# Designing a minibinder against a DUF951 protein from Chloroflexota

A proline, next to a histidine in a loop, is the landmark of this site on a DUF951 domain-containing protein from Chloroflexota. Around it lie a lysine and several arginines, contributed by loop, strand and helix. The starting binder was a helical protein of 94 residues. Every structure and every outcome described here was computed, and none was measured.

Target sequence: MLPDLQLNDRLRLRKPHPCGSYEWTVVRLGADIGLECCKCKRRVLLTRRELSRRLKAILPQGEKNGQ

Starting binder: SMREVERQIEILDDILVVLSYLPQADSPDIRRWLIRQATFLIGEVESREVRRLLRRFRRGVRRREPSAAQTARQIKAVAFAELDRLEALLAAMQ

The predicted pose of the binder on its target:
Amino acid sequence: MLPDLQLNDRLRLRKPHPCGSYEWTVVRLGADIGLECCKCKRRVLLTRRELSRRLKAILPQGEKNGQ
Amino acid sequence: SMREVERQIEILDDILVVLSYLPQADSPDIRRWLIRQATFLIGEVESREVRRLLRRFRRGVRRREPSAAQTARQIKAVAFAELDRLEALLAAMQ
Repeated sequence: MLPDLQLNDRLRLRKPHPCGSYEWTVVRLGADIGLECCKCKRRVLLTRRELSRRLKAILPQGEKNGQ
Repeated sequence: SMREVERQIEILDDILVVLSYLPQADSPDIRRWLIRQATFLIGEVESREVRRLLRRFRRGVRRREPSAAQTARQIKAVAFAELDRLEALLAAMQ
């Protein structure tokens, strides 16, 4: 079951992007979820069902810098 | 066996991952990667229908055919139905 996602959530997926990175940023929310690879910045659009099968973790975000 | 069912679930999940990169196939590196991954997975998947469709997908990627997107959608539908079946079978084996 897919947890509630928010824009800018950092995700780790079970399988890497072809560039080798496992980490993605949520850049679009809707019926489908847009993800941006943290290494190469390419984007993929996944259905919620597709993402739920791949999601390993929503990664902790540190405190926002300054301001 | 329980282990072979688990292995086929993993292979079907790998197929779904490969299909998700089709929109990036205008990149030569991604196109080559898609063809290589499809070739490997054709040899691993037991489902005859998924294998047949995956061969068609690979051919369409090689030839840069727009129909590859429809083939990918067909594979996703069959793969999810097969995943549902295999996961139910696995649960019944426990």

In the starting model, binder helix 1 ran past the target's Lys15, Pro18, Arg53 and Arg54. The following loop reached His17 and Arg42, helix 2 met Pro18, and helix 4 faced Arg49, Glu50 and Arg53. Each variant was made from the current lead, the best design up to that point, and compared with it. All mutations were in the binder.

## 1. Y21F + L83E

The binder's Tyr21, on helix 1, rested against the target's His17, Pro18 and Trp24, while Leu83, on helix 4, lay against Arg53. The variant ranked worse than the starting design, and the model could not place it reliably. Glutamate might seem a natural partner for arginine, but here it replaced a nonpolar contact and added charge near the binder's Asp84 and Glu87. This pair alone could not show which mutation was responsible.

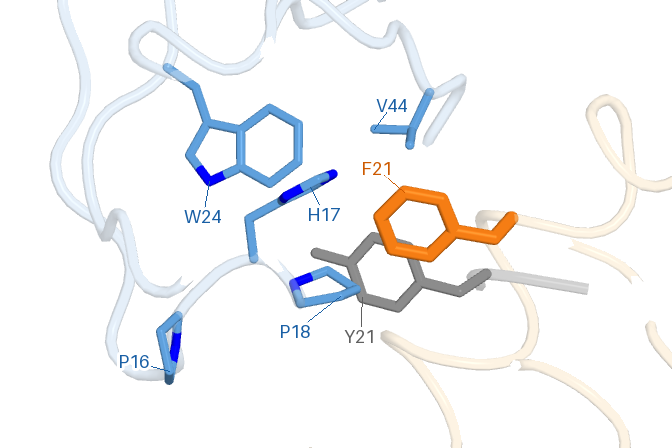
Y21F beside the target's His17, Pro18 and Trp24, with the old side chain in gray, the new one in orange and target residues in blue. Dashes in these pictures mark polar contacts in a single prediction; only those that persist from model to model count as bonds in the text.

## 2. V17I + F80M

Val17 of helix 1 touched the target's Lys15 and Arg54, and Phe80 of helix 4 covered Arg49, Glu50 and Arg53. The combination was predicted to impair binding, and no dependable binding mode emerged. Both mutations kept a hydrophobic side chain, so shape may have mattered: isoleucine needs more room than valine, and methionine lacks a flat ring.

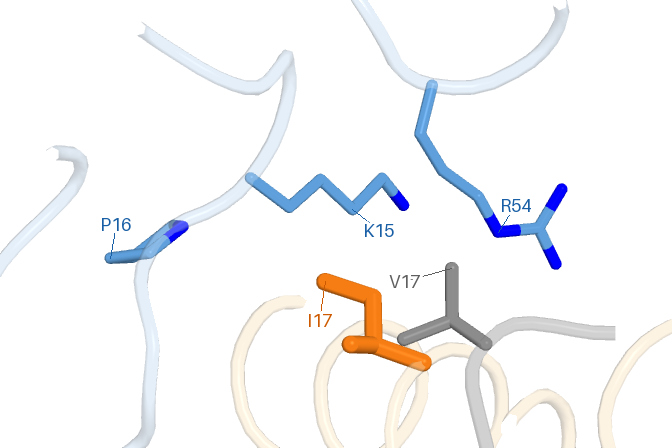
V17I with the target's Lys15, Pro16 and Arg54.

## 3. Y21F + A81D

Tyr21 again lost its hydroxyl beside the target's His17, Pro18 and Trp24, this time together with a change at Ala81, a helix 4 residue with no lasting target contact. The variant ranked better and became the current lead.

Phe21 kept the tyrosine's neighbors and added the target's Val44, and the binder's Asp14 gained packing against Lys15. Asp81 stayed out of contact, though its charge may have suited this basic site from a distance. The credit could not be divided, but L83E now looked the likelier liability in variant 1.

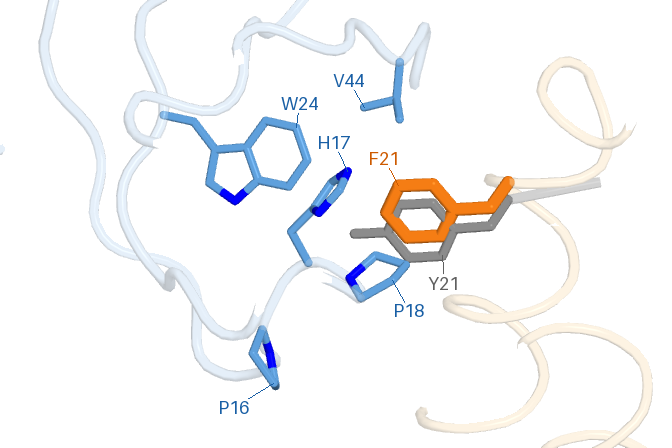
Y21F among the target's His17, Pro18, Trp24 and Val44.

## 4. E10M + F21V

On helix 1, Glu10 formed a salt bridge with the target's Lys15, and Phe21 contacted His17, Pro18, Trp24 and Val44. By the model, this variant was far more likely to bind, and both mutations were carried forward.

Met10 only grazed Lys15, and Val21 kept just Pro18. The binder's Gln24 gained packing and a hydrogen bond with His17, while hydrogen bonds from the Leu16 backbone to the target's Arg54 and from Ser27 to its Arg42 disappeared. A smaller residue at 21 may have let the binder settle differently against the loop, but the contacts did not readily explain so large a gain, and neither mutation was tested alone.

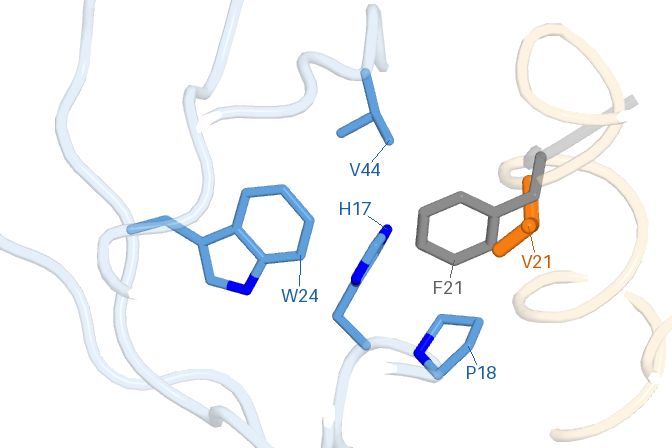
F21V with the target's His17, Pro18, Trp24 and Val44.

## 5. L16Y

Leu16, on helix 1, now only brushed the target's Arg53 and Arg54. Tyrosine here was predicted to be strongly deleterious, and the complex became uncertain. The larger, rigid ring may have crowded the target helix or disturbed the binder's own packing. A position with little contact does not necessarily have room to spare.

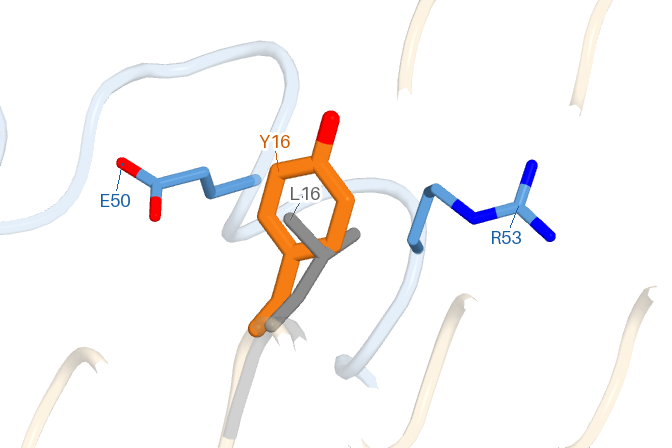
L16Y laid onto the earlier design's pose, near the target's Glu50 and Arg53.

## 6. I30M

Ile30, on helix 2, sat against the target's Pro18. With methionine in its place, the design ranked worse. Met30 still reached Pro18, so no lost contact accounted for the drop. Possibly a branched, less flexible side chain fitted the rigid proline ring more snugly.

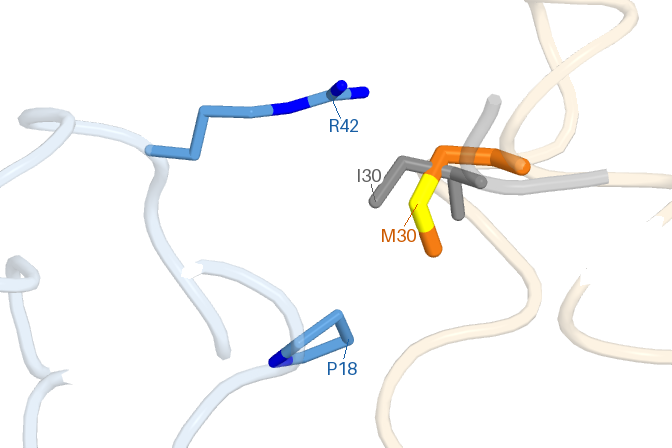
I30M with the target's Pro18 and Arg42.

## 7. K76V + F80L

On helix 4, Lys76 lay along the target's Glu50 and formed a salt bridge with it, while Phe80 spanned Arg49, Glu50 and Arg53. The variant ranked far worse and had no well-defined position on the target. Valine cannot pair with a carboxylate, and leucine offers less surface than a phenyl ring, so either mutation could have loosened this helix's hold.

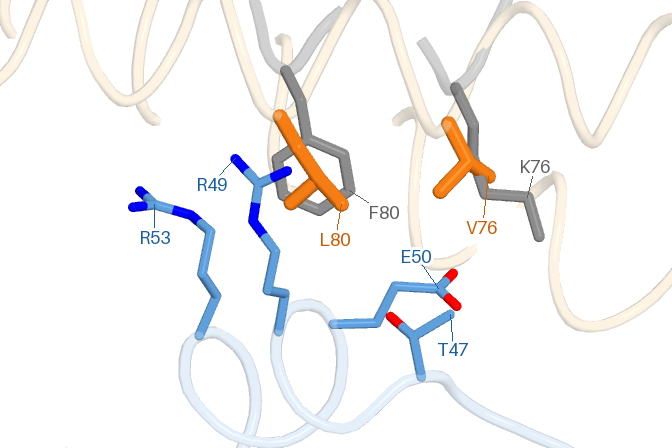
K76V + F80L opposite the target's Arg49, Glu50 and Arg53.

## 8. Q24E

Gln24, in the loop after helix 1, hydrogen-bonded to the target's His17 and the backbone of Arg43, and lay against His17 and Arg42. The mutation was predicted to improve binding, and this variant became the current lead.

Glu24 kept the His17 hydrogen bond and the packing, gave up the Arg43 backbone bond, and formed a salt bridge with Arg42. Glutamate has nearly the shape and reach of glutamine, so it probably added a complementary charge with little disturbance to the fit.

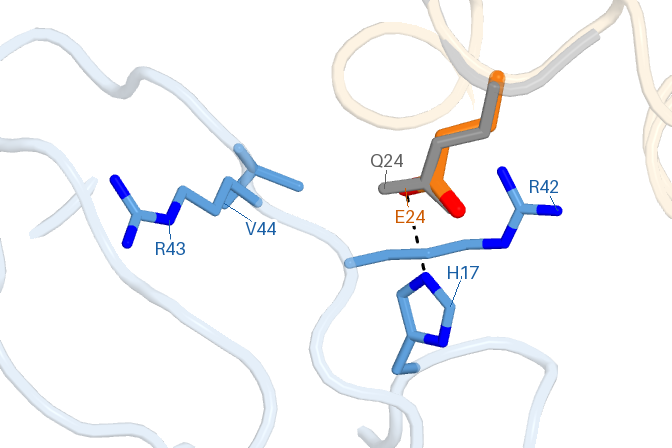
Q24E with the target's His17, Arg42, Arg43 and Val44.

## 9. W33Y

Trp33, on helix 2, also leaned on the target's Pro18. The tyrosine variant was less likely to bind, by the model, although Tyr33 kept that contact. Proline rings associate well with aromatic faces, and the broader indole may have covered this one more fully.

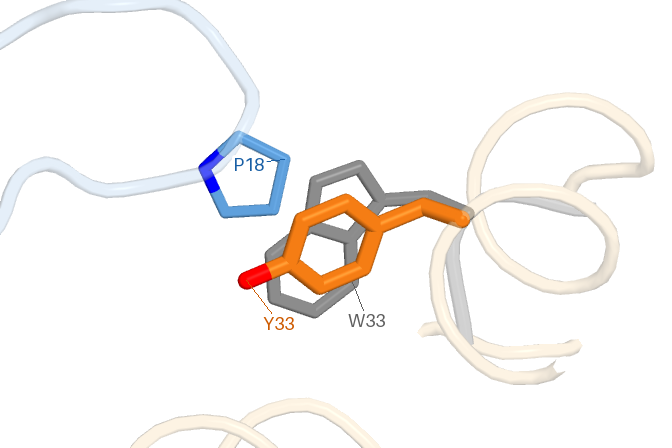
W33Y beside the target's Pro18.

## 10. I30M

The mutation of Ile30, still touching the target's Pro18, was repeated in the lead that now carried Glu24. It ranked far worse. Methionine again retained the proline contact, which left the larger penalty unexplained, but the direction agreed with variant 6.

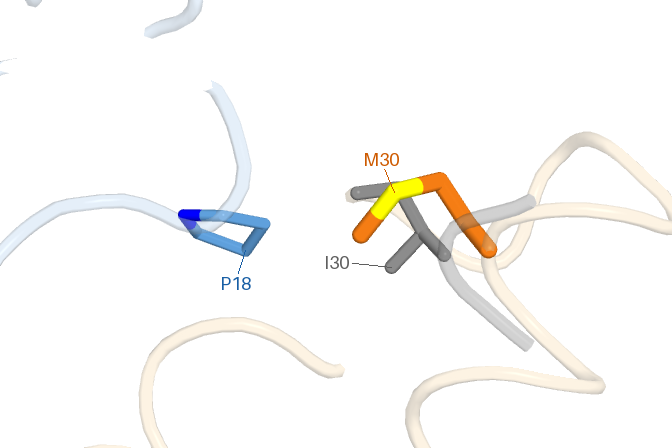
I30M beside the target's Pro18.

## 11. F80I + D84E

Phe80 lay across the target's Arg49, Glu50 and Arg53, and Asp84, a turn further along helix 4, formed a salt bridge with Arg49. Together the mutations were predicted to impair binding severely, and the model found no convincing arrangement. Isoleucine may have covered the long target side chains poorly, and glutamate, despite keeping the charge, may have overreached Arg49.

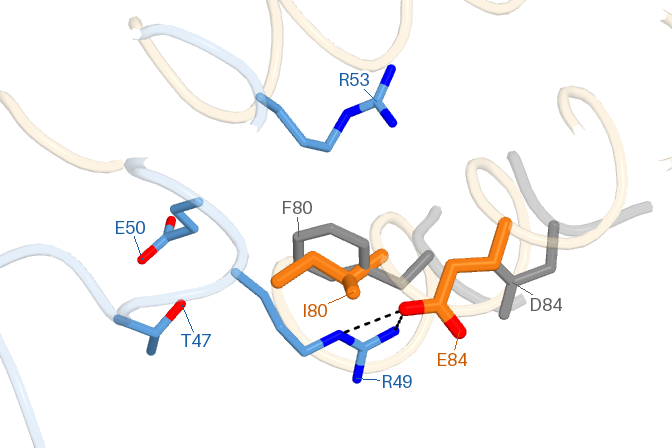
F80I + D84E facing the target's Arg49, Glu50 and Arg53.

## 12. I30M + Q70E

Here the change at Ile30, against the target's Pro18, was joined by one at Gln70, which sat on helix 4 without a consistent target contact. The design ranked far worse. Met30 still touched Pro18, and Glu70 found no partner. Since I30M alone had been strongly unfavorable in this lead, it was the probable cause, and the extra negative charge offered no evident rescue.

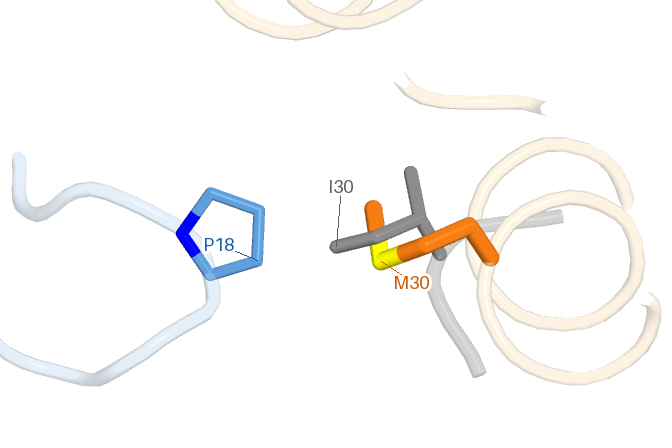
I30M and the target's Pro18.

## 13. F80D + L83I

Phe80 and Leu83 both lay against the target's Arg53, with Phe80 extending to Arg49 and Glu50. The pair was predicted to be highly deleterious, and the binder's placement became unreliable. Aspartate removed a broad nonpolar surface and would have brought negative charge close to Glu50, which may have outweighed any attraction to the arginines. L83I could also have contributed.

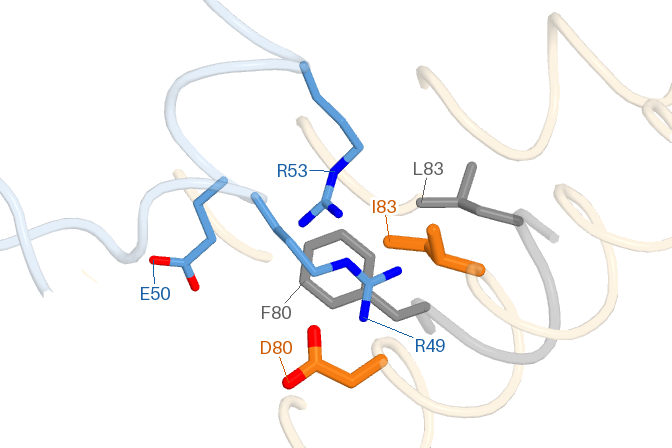
F80D + L83I with the target's Arg49, Glu50 and Arg53.

## 14. Q37A + L83I

Gln37, on helix 2, had no regular contact with the target, whereas Leu83 rested on its Arg53. This variant ranked worse. Ile83 maintained the Arg53 contact and Ala37 made none, so the contacts gave no clear explanation. Isoleucine branches closer to the backbone and suits a helix less well than leucine, but an effect of Q37A could not be excluded.

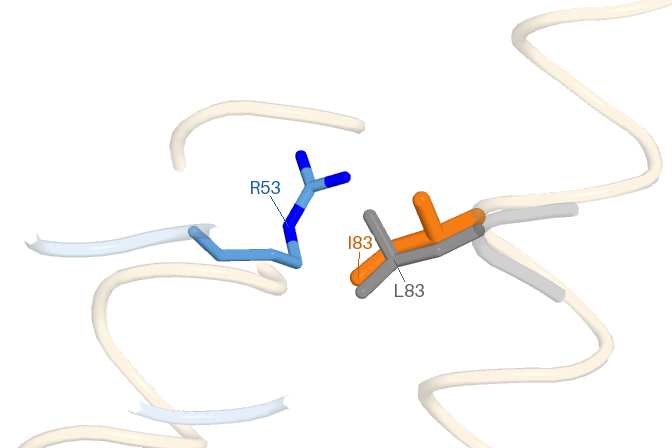
L83I against the target's Arg53.

## 15. R73G

Arg73, on helix 4, did not engage the target consistently. Its replacement was predicted to be neutral, and the current lead was kept. Gly73 likewise made no steady contact. Glycine usually destabilizes a helix, but any such cost did not show in the ranking.

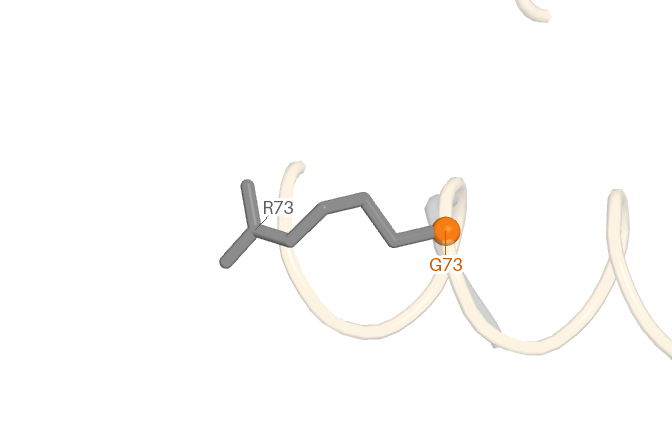
R73G, with no target residue close enough to be drawn.

## 16. S20E + E24D

Ser20, on helix 1, hydrogen-bonded to the target's Arg54, and Glu24 engaged His17 and Arg42. By the model, the variant was much less likely to bind, and its pose was unresolved. Both new residues were acidic near arginines, so geometry was the likelier problem: glutamate may have been too long at 20, or aspartate too short at 24.

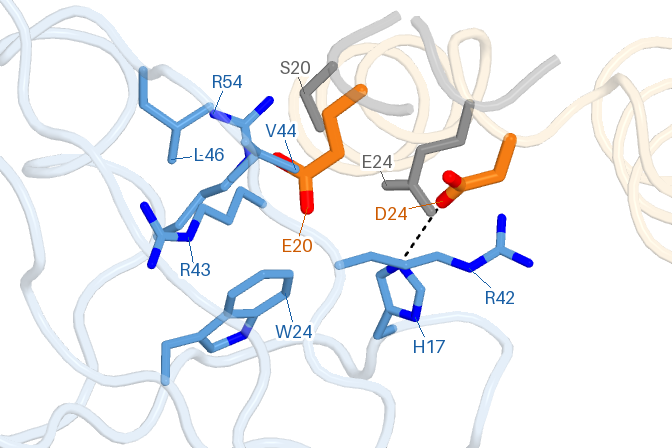
S20E + E24D with target residues including His17, Arg42 and Arg54.

## 17. D13W + V17Y

On helix 1, Asp13 formed a salt bridge with the target's Arg53, and Val17 nestled against Lys15 and Arg54. The variant ranked far worse, with no trustworthy model of the complex. Aromatic rings can stack on arginines, but these mutations removed a charge pair and added considerable bulk where the helix probably had little clearance.

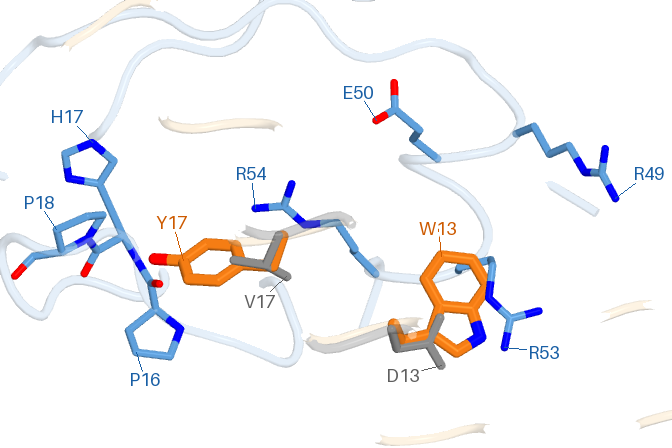
D13W + V17Y laid onto the earlier design's pose, with target residues including Pro18, Arg53 and Arg54.

## The final design and what the target wants

The best design was variant 8, which differed from the start by E10M + Y21V + Q24E + A81D. It ranked far better than the starting binder, and its interface was predicted with confidence.

Final binder: SMREVERQIMILDDILVVLSVLPEADSPDIRRWLIRQATFLIGEVESREVRRLLRRFRRGVRRREPSAAQTARQIKAVAFDELDRLEALLAAMQ

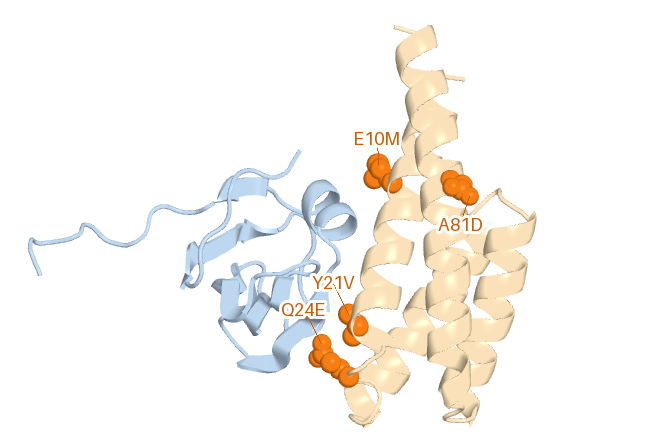
The final complex, with the target in pale blue, the binder in pale orange and the side chains that differ from the start as orange spheres.

The predictions favored acidic residues placed to meet the target's basic ones: the binder's Asp13 and Glu87 at Arg53, Asp14 at Lys15, Asp84 at Arg49, and Glu24 at Arg42. Of these, Glu24 had the most direct support, from a single mutation. The binder's Lys76 supplied the opposite charge for Glu50, and its small, polar Ser20 hydrogen-bonded to Arg54.

Around the target's Pro18, the model preferred branched Ile30 and broad, aromatic Trp33, with compact Val21 completing the cluster. Elsewhere, the binder's Val17, Phe80 and Leu83 provided nonpolar surfaces for the target's long, charged side chains. Every variant that replaced Phe80 or Leu83 ranked lower, although each carried a second mutation.

The predictions argued against methionine at binder position 30, tyrosine at 16 or 33 and, less directly, added bulk at 13, 17 or 20 and a shorter acid at 24. They favored adding negative charge where the side chain already fitted, as at 24, over trading the nonpolar contacts of helix 4 for it.